# Mutations in a minibinder against a bacterial YybH family protein

A glutamate on one strand of the target sets a negative charge beside a largely nonpolar site, formed by a helix, neighbouring strands and proline-containing loops. The target is a bacterial YybH family protein, and the binder is a helical minibinder of 72 residues. All structures and outcomes here are computed, and none is measured.

Target sequence: MTEVFQRGDVDAVLSHYTEDAAVAFEPGKPVSGAAALRAGFEAFAAVTPVFHYDRGHDVMISGDVAVHIAPWTMTGTAPGGTAITEQGLSVATLRRQPDTTWKIAVDNPYGDHLLTAME

Starting binder sequence: LSFFRNIIRFLPILVDEAEEKGISPEDVKSIFIKVVEQLSKAKKEGKIKNDRQFEKLQKKFMKEEVEKVLSQ

Modelled complex:
């Protein structure tokens, strides 16, 4: 099977991000640039993830800036069958675009990283 | 690190290698999937119990899959 995920799926994901967006695929290590973001999203997609946001979210808006905070859990399966379980605190900053839509400028899925690193 | 976190750390390494060697994005994706598949099987067989063992096999499988692509 040559296709666990489709190129169109990653393009659709990227369309929700500003062109200068930064994403922390690893705790505390944001990356930016189209190639780095595409690679990170394709790695996530490879485990066929299912995300759960059972604890809700906060959205705070001031002018053209918004902050979205949501605890998440994820289950998935790596190629070859290894079960994957992950969790974190999503802290995302969004910026209103000239066309009035909102896009993600900073995406930090590990917003609790400094707290959990102490364990 | 978790198995997932180790996989996430692996991909930038592969991308750097592929760019250096002129490997296409489509082949990078194929190599990534094949290497992760082999790592997953090795973990299920009890051959990966820590990050050092993960990294050792990751480097081995990556080298093998990259060489297959370059020999085409």
């Amino acid at each position: 099977m040559t296709e666990v995920f489709q190129r169109g799926d990653v393009d659709a994901v990227l369309s929700h991000y500003t062109e200068d967006a930064a994403v922390a695929f690893e705790p505390g290590k944001p990356v930016s640039g189209a190639a780095a973001l595409r690679a990170g999203f394709e790695a996530f997609a490879a485990v066929t993830p299912v995300f759960h946001y059972d604890r809700g979210h906060d959205v705070m808006i001031s002018g053209d800036v918004a902050v979205h905070i949501a605890p998440w859990t994820m289950t998935g399966t790596a190629p070859g069958g290894t079960a994957i379980t992950e969790q974190g605190l999503s802290v995302a900053t969004l910026r209103r675009q000239p066309d009035t839509t909102w896009k993600i400028a900073v995406d930090n899925p590990y917003g609790d990283h400094l707290l959990t690193a102490m364990e | 690190l978790s198995f997932f976190r180790n996989i996430i750390r692996f991909l930038p390494i592969l991308v750097d290698e592929a760019e250096e060697k002129g490997i296409s994005p489509e082949d990078v994706k194929s190599i990534f999937i094949k290497v992760v598949e082999q790592l997953s099987k090795a973990k299920k067989e009890g051959k990966i119990k820590n990050d050092r063992q993960f990294e050792k096999l990751q480097k081995k499988f990556m080298k093998e899959e990259v060489e297959k692509v370059l020999s085409q």

Initially, the binder's first helix lies against target residues including F25, A43, F44 and that glutamate, E86, while its second helix meets the target's P79–T82 segment. Each candidate is built from, and compared with, the best design so far, called the template.

## P12F

Binder P12, in the first helix, makes no lasting contact with the target. Predicted affinity after P12F is improved, and this candidate becomes the template. F12 rests against target F25 and V31. The ring probably covers nonpolar surface beyond the reach of proline, and restoring a backbone NH may also steady the helix.

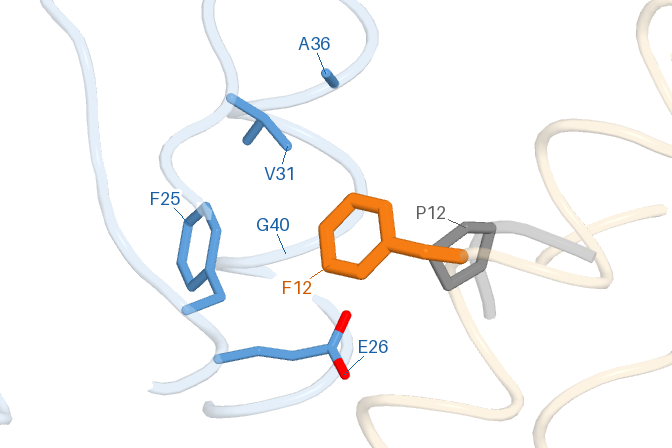
P12F beside target F25, V31, A36 and G40, with the old side chain gray, the new one orange and target residues blue. These views use one predicted model apiece and draw its polar contacts as dashes; the discussion ignores those that don't recur across predictions.

## E26K/Q58M

Binder E26, in the second helix, and Q58, in the third, both lack persistent target contacts. In summary, E26K/Q58M is predicted to be a neutral change, and the template stays. Neither new side chain engages the target, which may be why even a charge reversal is tolerated.

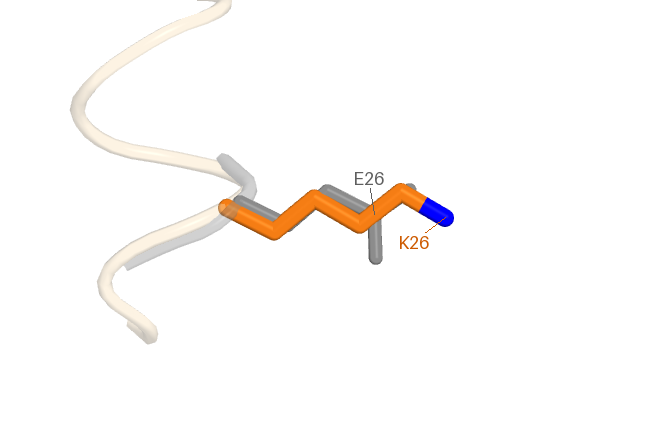
E26K, with no target residue near enough to draw.

## R5Y/E37T

Binder R5, in the first helix, forms a salt bridge with target E86 and lies against Y110, while binder E37 touches target P79 and G80. For the R5Y/E37T variant, modelled affinity declines. Y5 meets target P27 instead, and T37 keeps both loop contacts. Binder F3, K43 and K44 also lose interactions with target A78, T82 and G80, respectively. Loss of the charge pair is a plausible cause, although the two mutations are not separated.

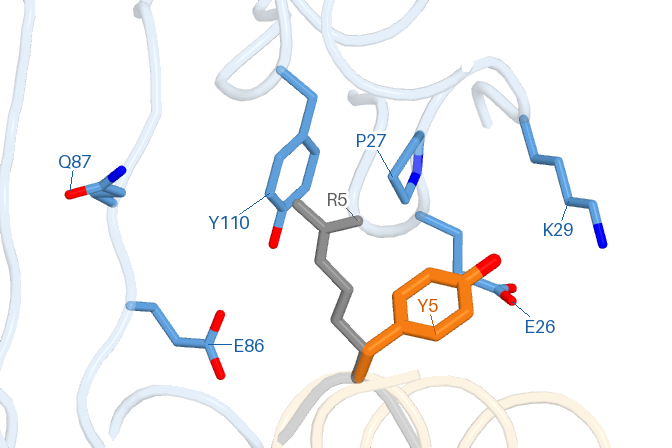
R5Y among target P27, E86 and Y110.

## I33M/K44N

In the binder's second helix, I33 touches target P79, and K44 hydrogen-bonds to the backbone of target G80. The takeaway for I33M/K44N is that predicted binding holds steady, so the template is kept. M33 retains P79 and reaches target A46, whereas N44 only grazes G80–T82. The lysine's hydrogen bond seems dispensable, unless the added methionine contact offsets its loss.

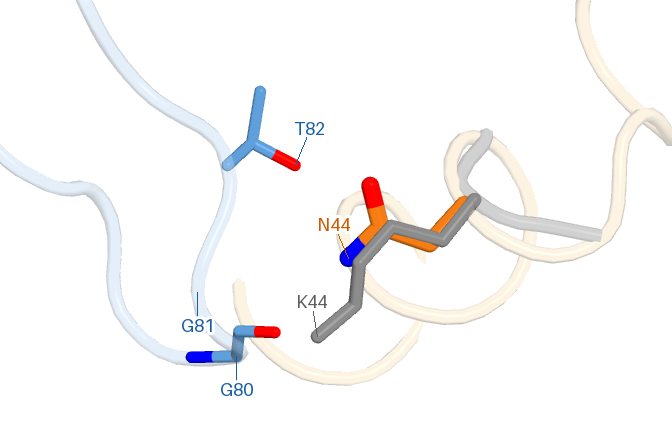
K44N next to target G80, G81 and T82.

## F4Y/S40R

Binder F4 sits among target F44, V47, M74, I84 and E86. Binder S40, in the second helix, hydrogen-bonds to the backbone of target G80, G81 and T82, and to the T82 side chain. Following F4Y/S40R, the binder is expected to bind far less tightly than the template. The complex cannot be modelled reliably, so the new contacts are unknown. A hydroxyl in a mostly nonpolar pocket or a long arginine against the loop could each be responsible.

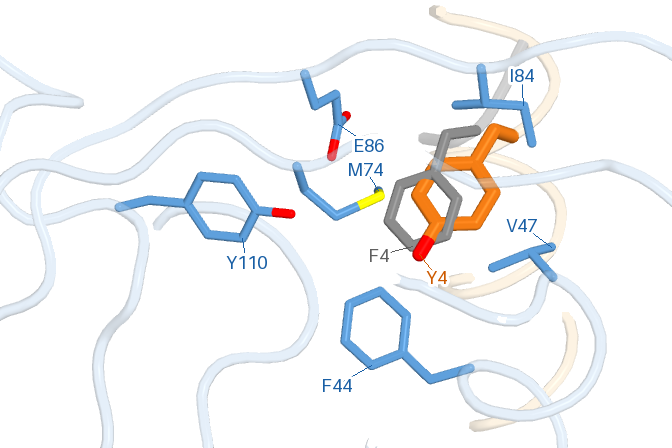
F4Y with target F44, V47, M74, I84 and E86.

## I33A/S40F

Binder I33 contacts target P79, and binder S40 hydrogen-bonds to the adjoining G80–T82 stretch. Predicted affinity after I33A/S40F is sharply reduced. No dependable binding arrangement emerges. Phenylalanine is bulky and lacks serine's hydroxyl, while alanine offers P79 less surface, so either mutation may contribute.

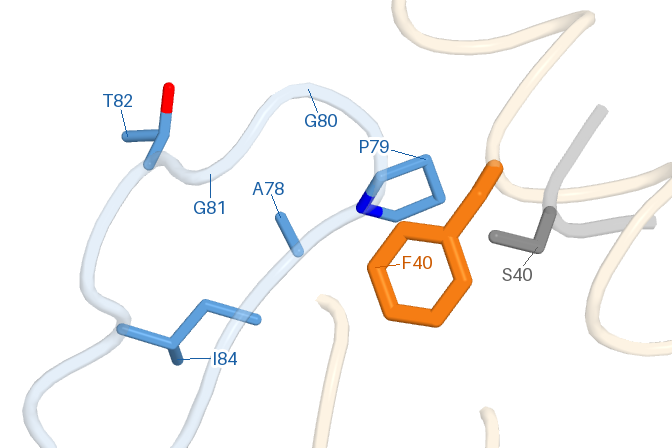
S40F against the target segment from A78 to T82.

## F12I

The template's F12 covers target F25 and V31. In summary, F12I is a large predicted setback. I12 leaves both partners and only brushes target A36 and A39. Binder I33 also loses target P79, and new contacts elsewhere, such as binder F3 with target I84, do not compensate. Nonpolar character alone appears insufficient at position 12, probably because isoleucine lacks the ring's reach and flat face.

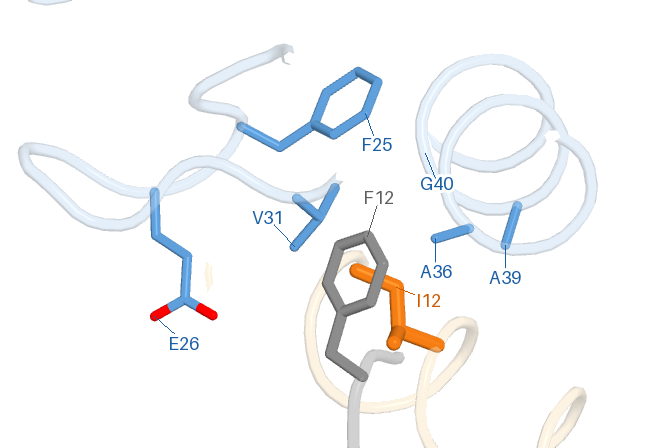
F12I near target F25, V31, A36 and A39.

## E37K/N50D

Binder E37 lies against target P79 and G80, while N50, in a binder loop, has no regular partner on the target. For the E37K/N50D variant, computed affinity holds steady, and the template remains. K37 keeps P79 but not G80, D50 stays unengaged, and binder R9 sits near the like-charged target K29. Position 37 probably uses the aliphatic part of its side chain more than its charge.

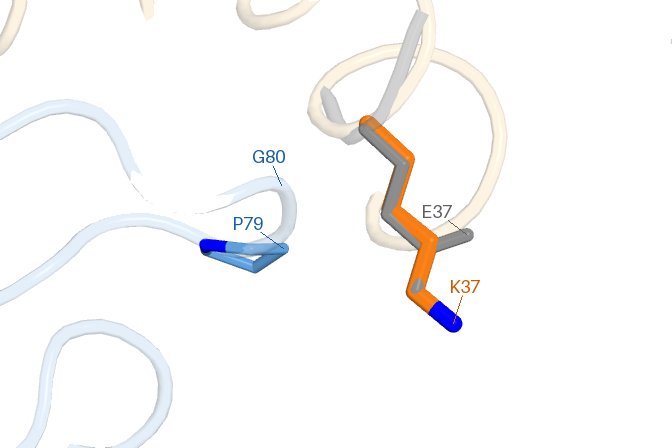
E37K beside target P79 and G80.

## K59R

Binder K59, in the third helix, has no sustained contact with the target. The takeaway for K59R is that modelled binding is about the same, and the mutation is not retained. R59 also stays clear of the target, and exchanging one positive side chain for another outside the interface would be expected to matter little.

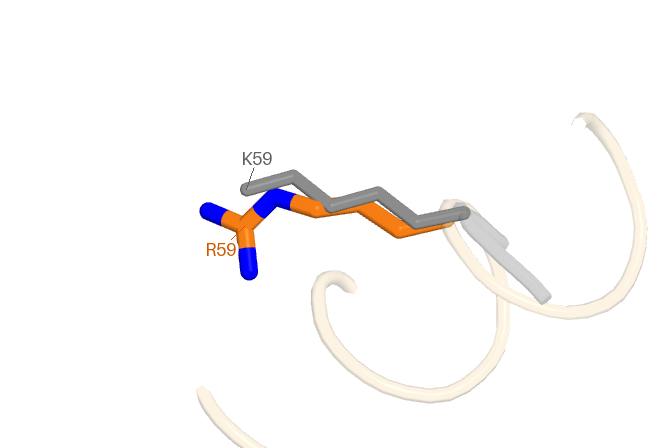
K59R, with no target residue within drawing range.

## I33S/S40D

Binder I33 rests on target P79, while the hydroxyl-bearing binder S40 hydrogen-bonds with target G80–T82. Following I33S/S40D, the binder is predicted to hold the target much less tightly. S33 loses P79, although D40 still hydrogen-bonds to T82 and the G80 and G81 backbone, and touches target A78. Binder E37 loses the loop, and binder F3 loses A78. Reduced nonpolar contact or the cost of placing a carboxylate against the loop could explain the decline.

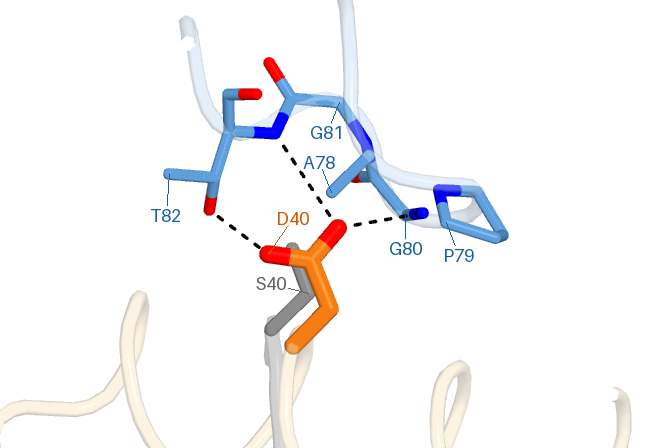
S40D with target A78, P79, G80, G81 and T82.

## F12L

Binder F12 presents its ring to target F25 and V31. Predicted affinity after F12L is greatly reduced. L12 makes only glancing contact with target E26 and A36. Binder R5 gives up target E86 and Y110 for P27, while binder R9 pairs with target E26 and approaches the like-charged K29. As with isoleucine, an aliphatic side chain seems unable to replace the ring, and the first helix may settle differently as a result.

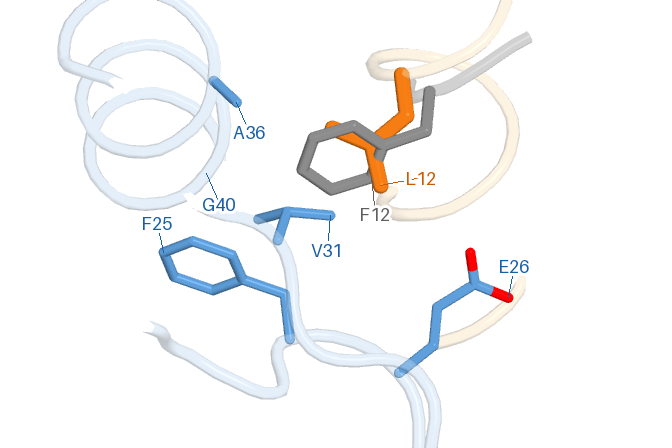
F12L near target F25, E26, V31 and A36.

## I7Y/E37N

Binder I7, in the first helix, just grazes target V47, and binder E37 contacts target P79 and G80. In summary, I7Y/E37N is a major setback in the prediction. The binder's placement is too uncertain to assign contacts. Tyrosine may crowd the interface, or asparagine, which suits helices poorly, may unsettle the second helix. The earlier tolerance of K37 casts some suspicion on Y7 without isolating it.

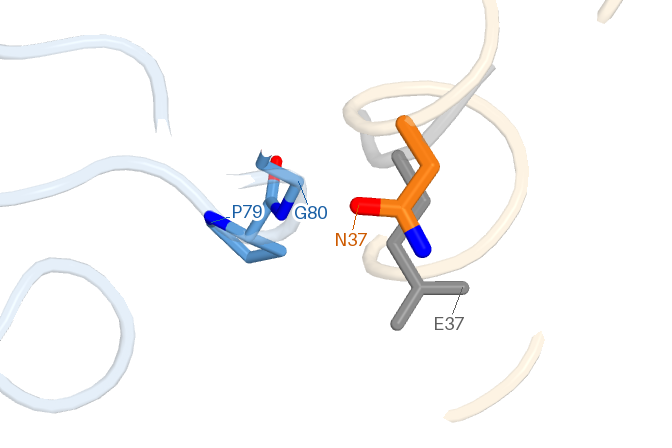
E37N beside target P79 and G80.

## L11F

Binder L11 lies over A39 and A43 on the target's helix. For the L11F variant, predicted affinity is essentially unchanged, so the template stands. F11 touches the same alanines, whose small side chains presumably leave room for a ring. Nearby gains and losses may cancel: binder F12 trades target V31 for G40, binder F32 trades A43 for A46, and binder S40 loses its hydrogen bond to G80.

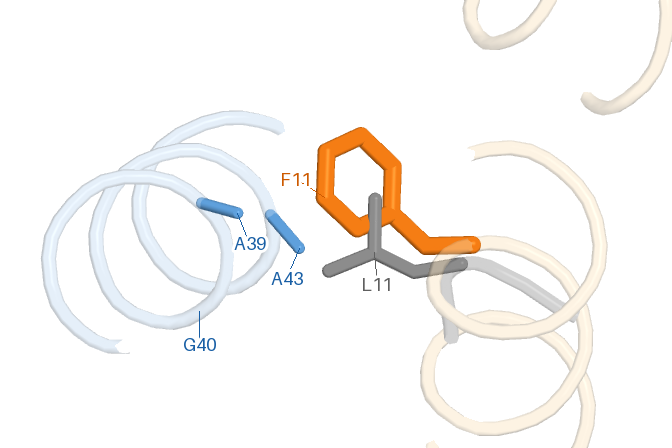
L11F over target A39, G40 and A43.

## R5V

Binder R5 pairs with target E86 and leans on Y110. The takeaway for R5V is that predicted binding deteriorates severely. V5 touches only target P27, and binder F3 and K43 lose target A78 and T82, respectively. This single mutation shows that position 5 matters in the model, probably because valine supplies neither the charge nor the length of arginine.

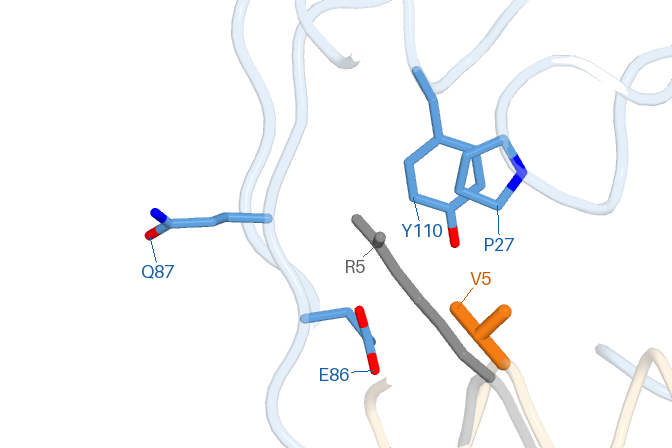
R5V among target P27, E86 and Y110.

## F32A

Binder F32, in the second helix, sits against target A43. Following F32A, the binder is expected to bind far more weakly. A32 scarcely reaches target A43 and V47. Binder F4 shifts from target V47 to T48, binder L11 gains F44 and V47, and the salt bridge from binder R5 to E86 disappears. These wider changes suggest that the ring both contacts the target and helps position the binder's first helix.

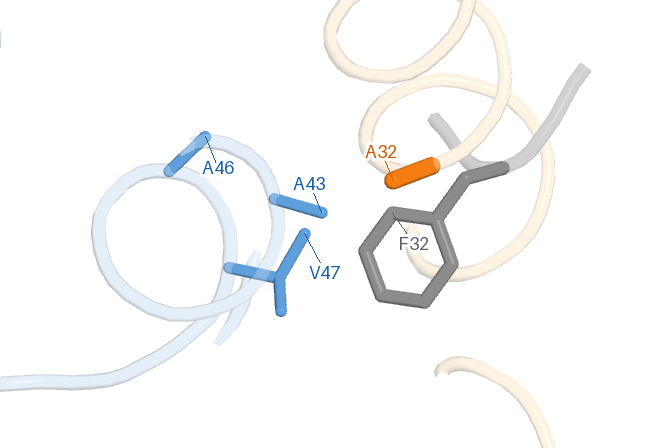
F32A facing target A43, A46 and V47.

## F12Y/I33T

Binder F12 contacts target F25 and V31, and binder I33 contacts target P79. Computed affinity after F12Y/I33T is about unchanged, and the template is retained. Y12 keeps both partners, adds target A36, and hydrogen-bonds to the backbone of A36 and G40, while T33 still touches P79. The result supports a preference for an aromatic ring at position 12. The added hydrogen bonds bring no net gain, perhaps because burying the hydroxyl or shrinking residue 33 carries a cost.

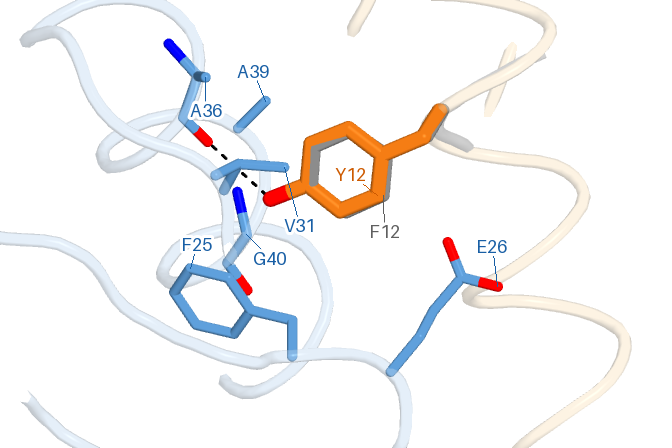
F12Y with target F25, V31, A36 and G40.

## R5I

Binder R5 offers a positive charge to target E86 and a long side chain to Y110. In summary, R5I is a predicted setback. I5 keeps Y110 and adds target P27 but cannot form the salt bridge, and binder F3 and K43 again lose A78 and T82. Retaining Y110 may explain why the decline is milder than with valine. Every replacement tried here removes the charge and fares worse, which points to the pairing with E86.

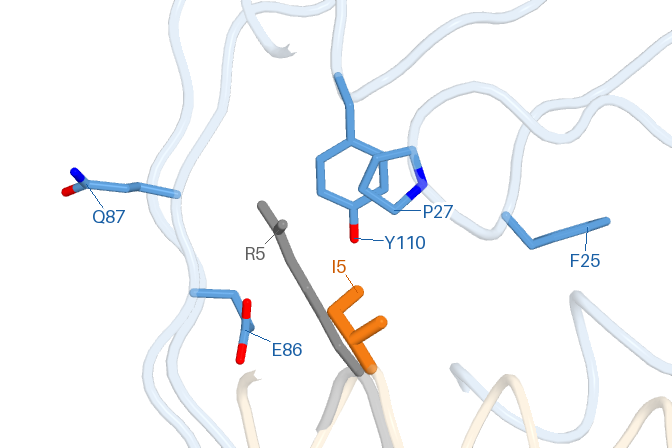
R5I among target P27, E86 and Y110.

## L1F/L11M

Binder L1, at the N terminus, has no stable target contact, while binder L11 covers target A39 and A43. For the L1F/L11M variant, predicted affinity improves, and this candidate becomes the template. F1 remains unengaged, and M11 keeps both alanines. Binder F12 gains target G40 and binder F32 gains A46, while binder S40 loses hydrogen bonds to the G80 and T82 backbone. Flexible methionine may fit the helix surface better, but neither mutation is tested alone. Similar gains accompany the neutral L11F, so the contacts do not fully explain the result.

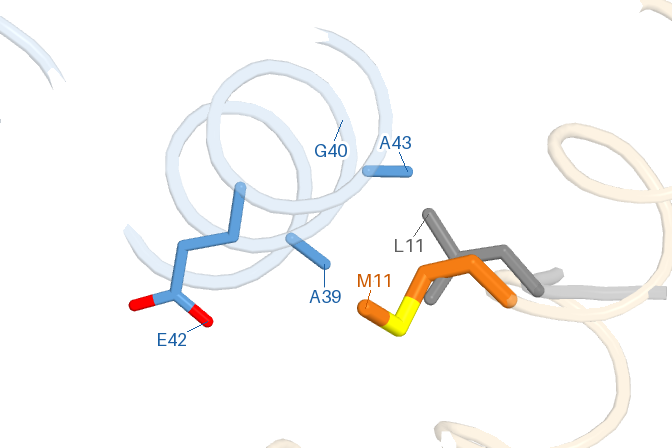
L11M over target A39, G40, E42 and A43.

## The resulting design

The best design carries L1F/L11M/P12F. It is predicted to bind far better than the starting binder, and its interface is modelled with confidence.

Final binder sequence: FSFFRNIIRFMFILVDEAEEKGISPEDVKSIFIKVVEQLSKAKKEGKIKNDRQFEKLQKKFMKEEVEKVLSQ

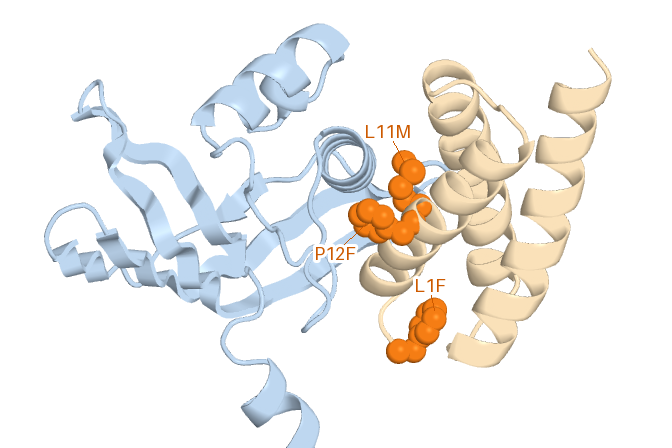
The whole final complex, with the target pale blue, the binder pale orange and side chains that differ from the start shown as orange spheres.

## What the predictions favor for this target

The predictions favor an aromatic ring at binder position 12, facing target F25 and V31, arginine at position 5 to pair with target E86, and phenylalanine at position 32 over target A43 and A46. Single mutations support each choice, and argue against isoleucine or leucine at 12, uncharged residues at 5 and truncation at 32. Position 11 accepts several sizeable nonpolar side chains over target A39 and A43, with methionine in the best design.

Binder F4 and I8 complete the nonpolar contact around target F44, and the small, polar S40 fits against the target's P79–T82 segment. These are best kept, though on weaker evidence: I8 is never varied, and F4 and S40 change only within double mutants, all of which fare far worse. Tyrosine at position 7 warrants similar caution. Positions 33 and 37 tolerate some substitutions that preserve contact with target P79, while the changes tried at binder positions 26, 50, 58 and 59, outside the interface, offer no predicted benefit.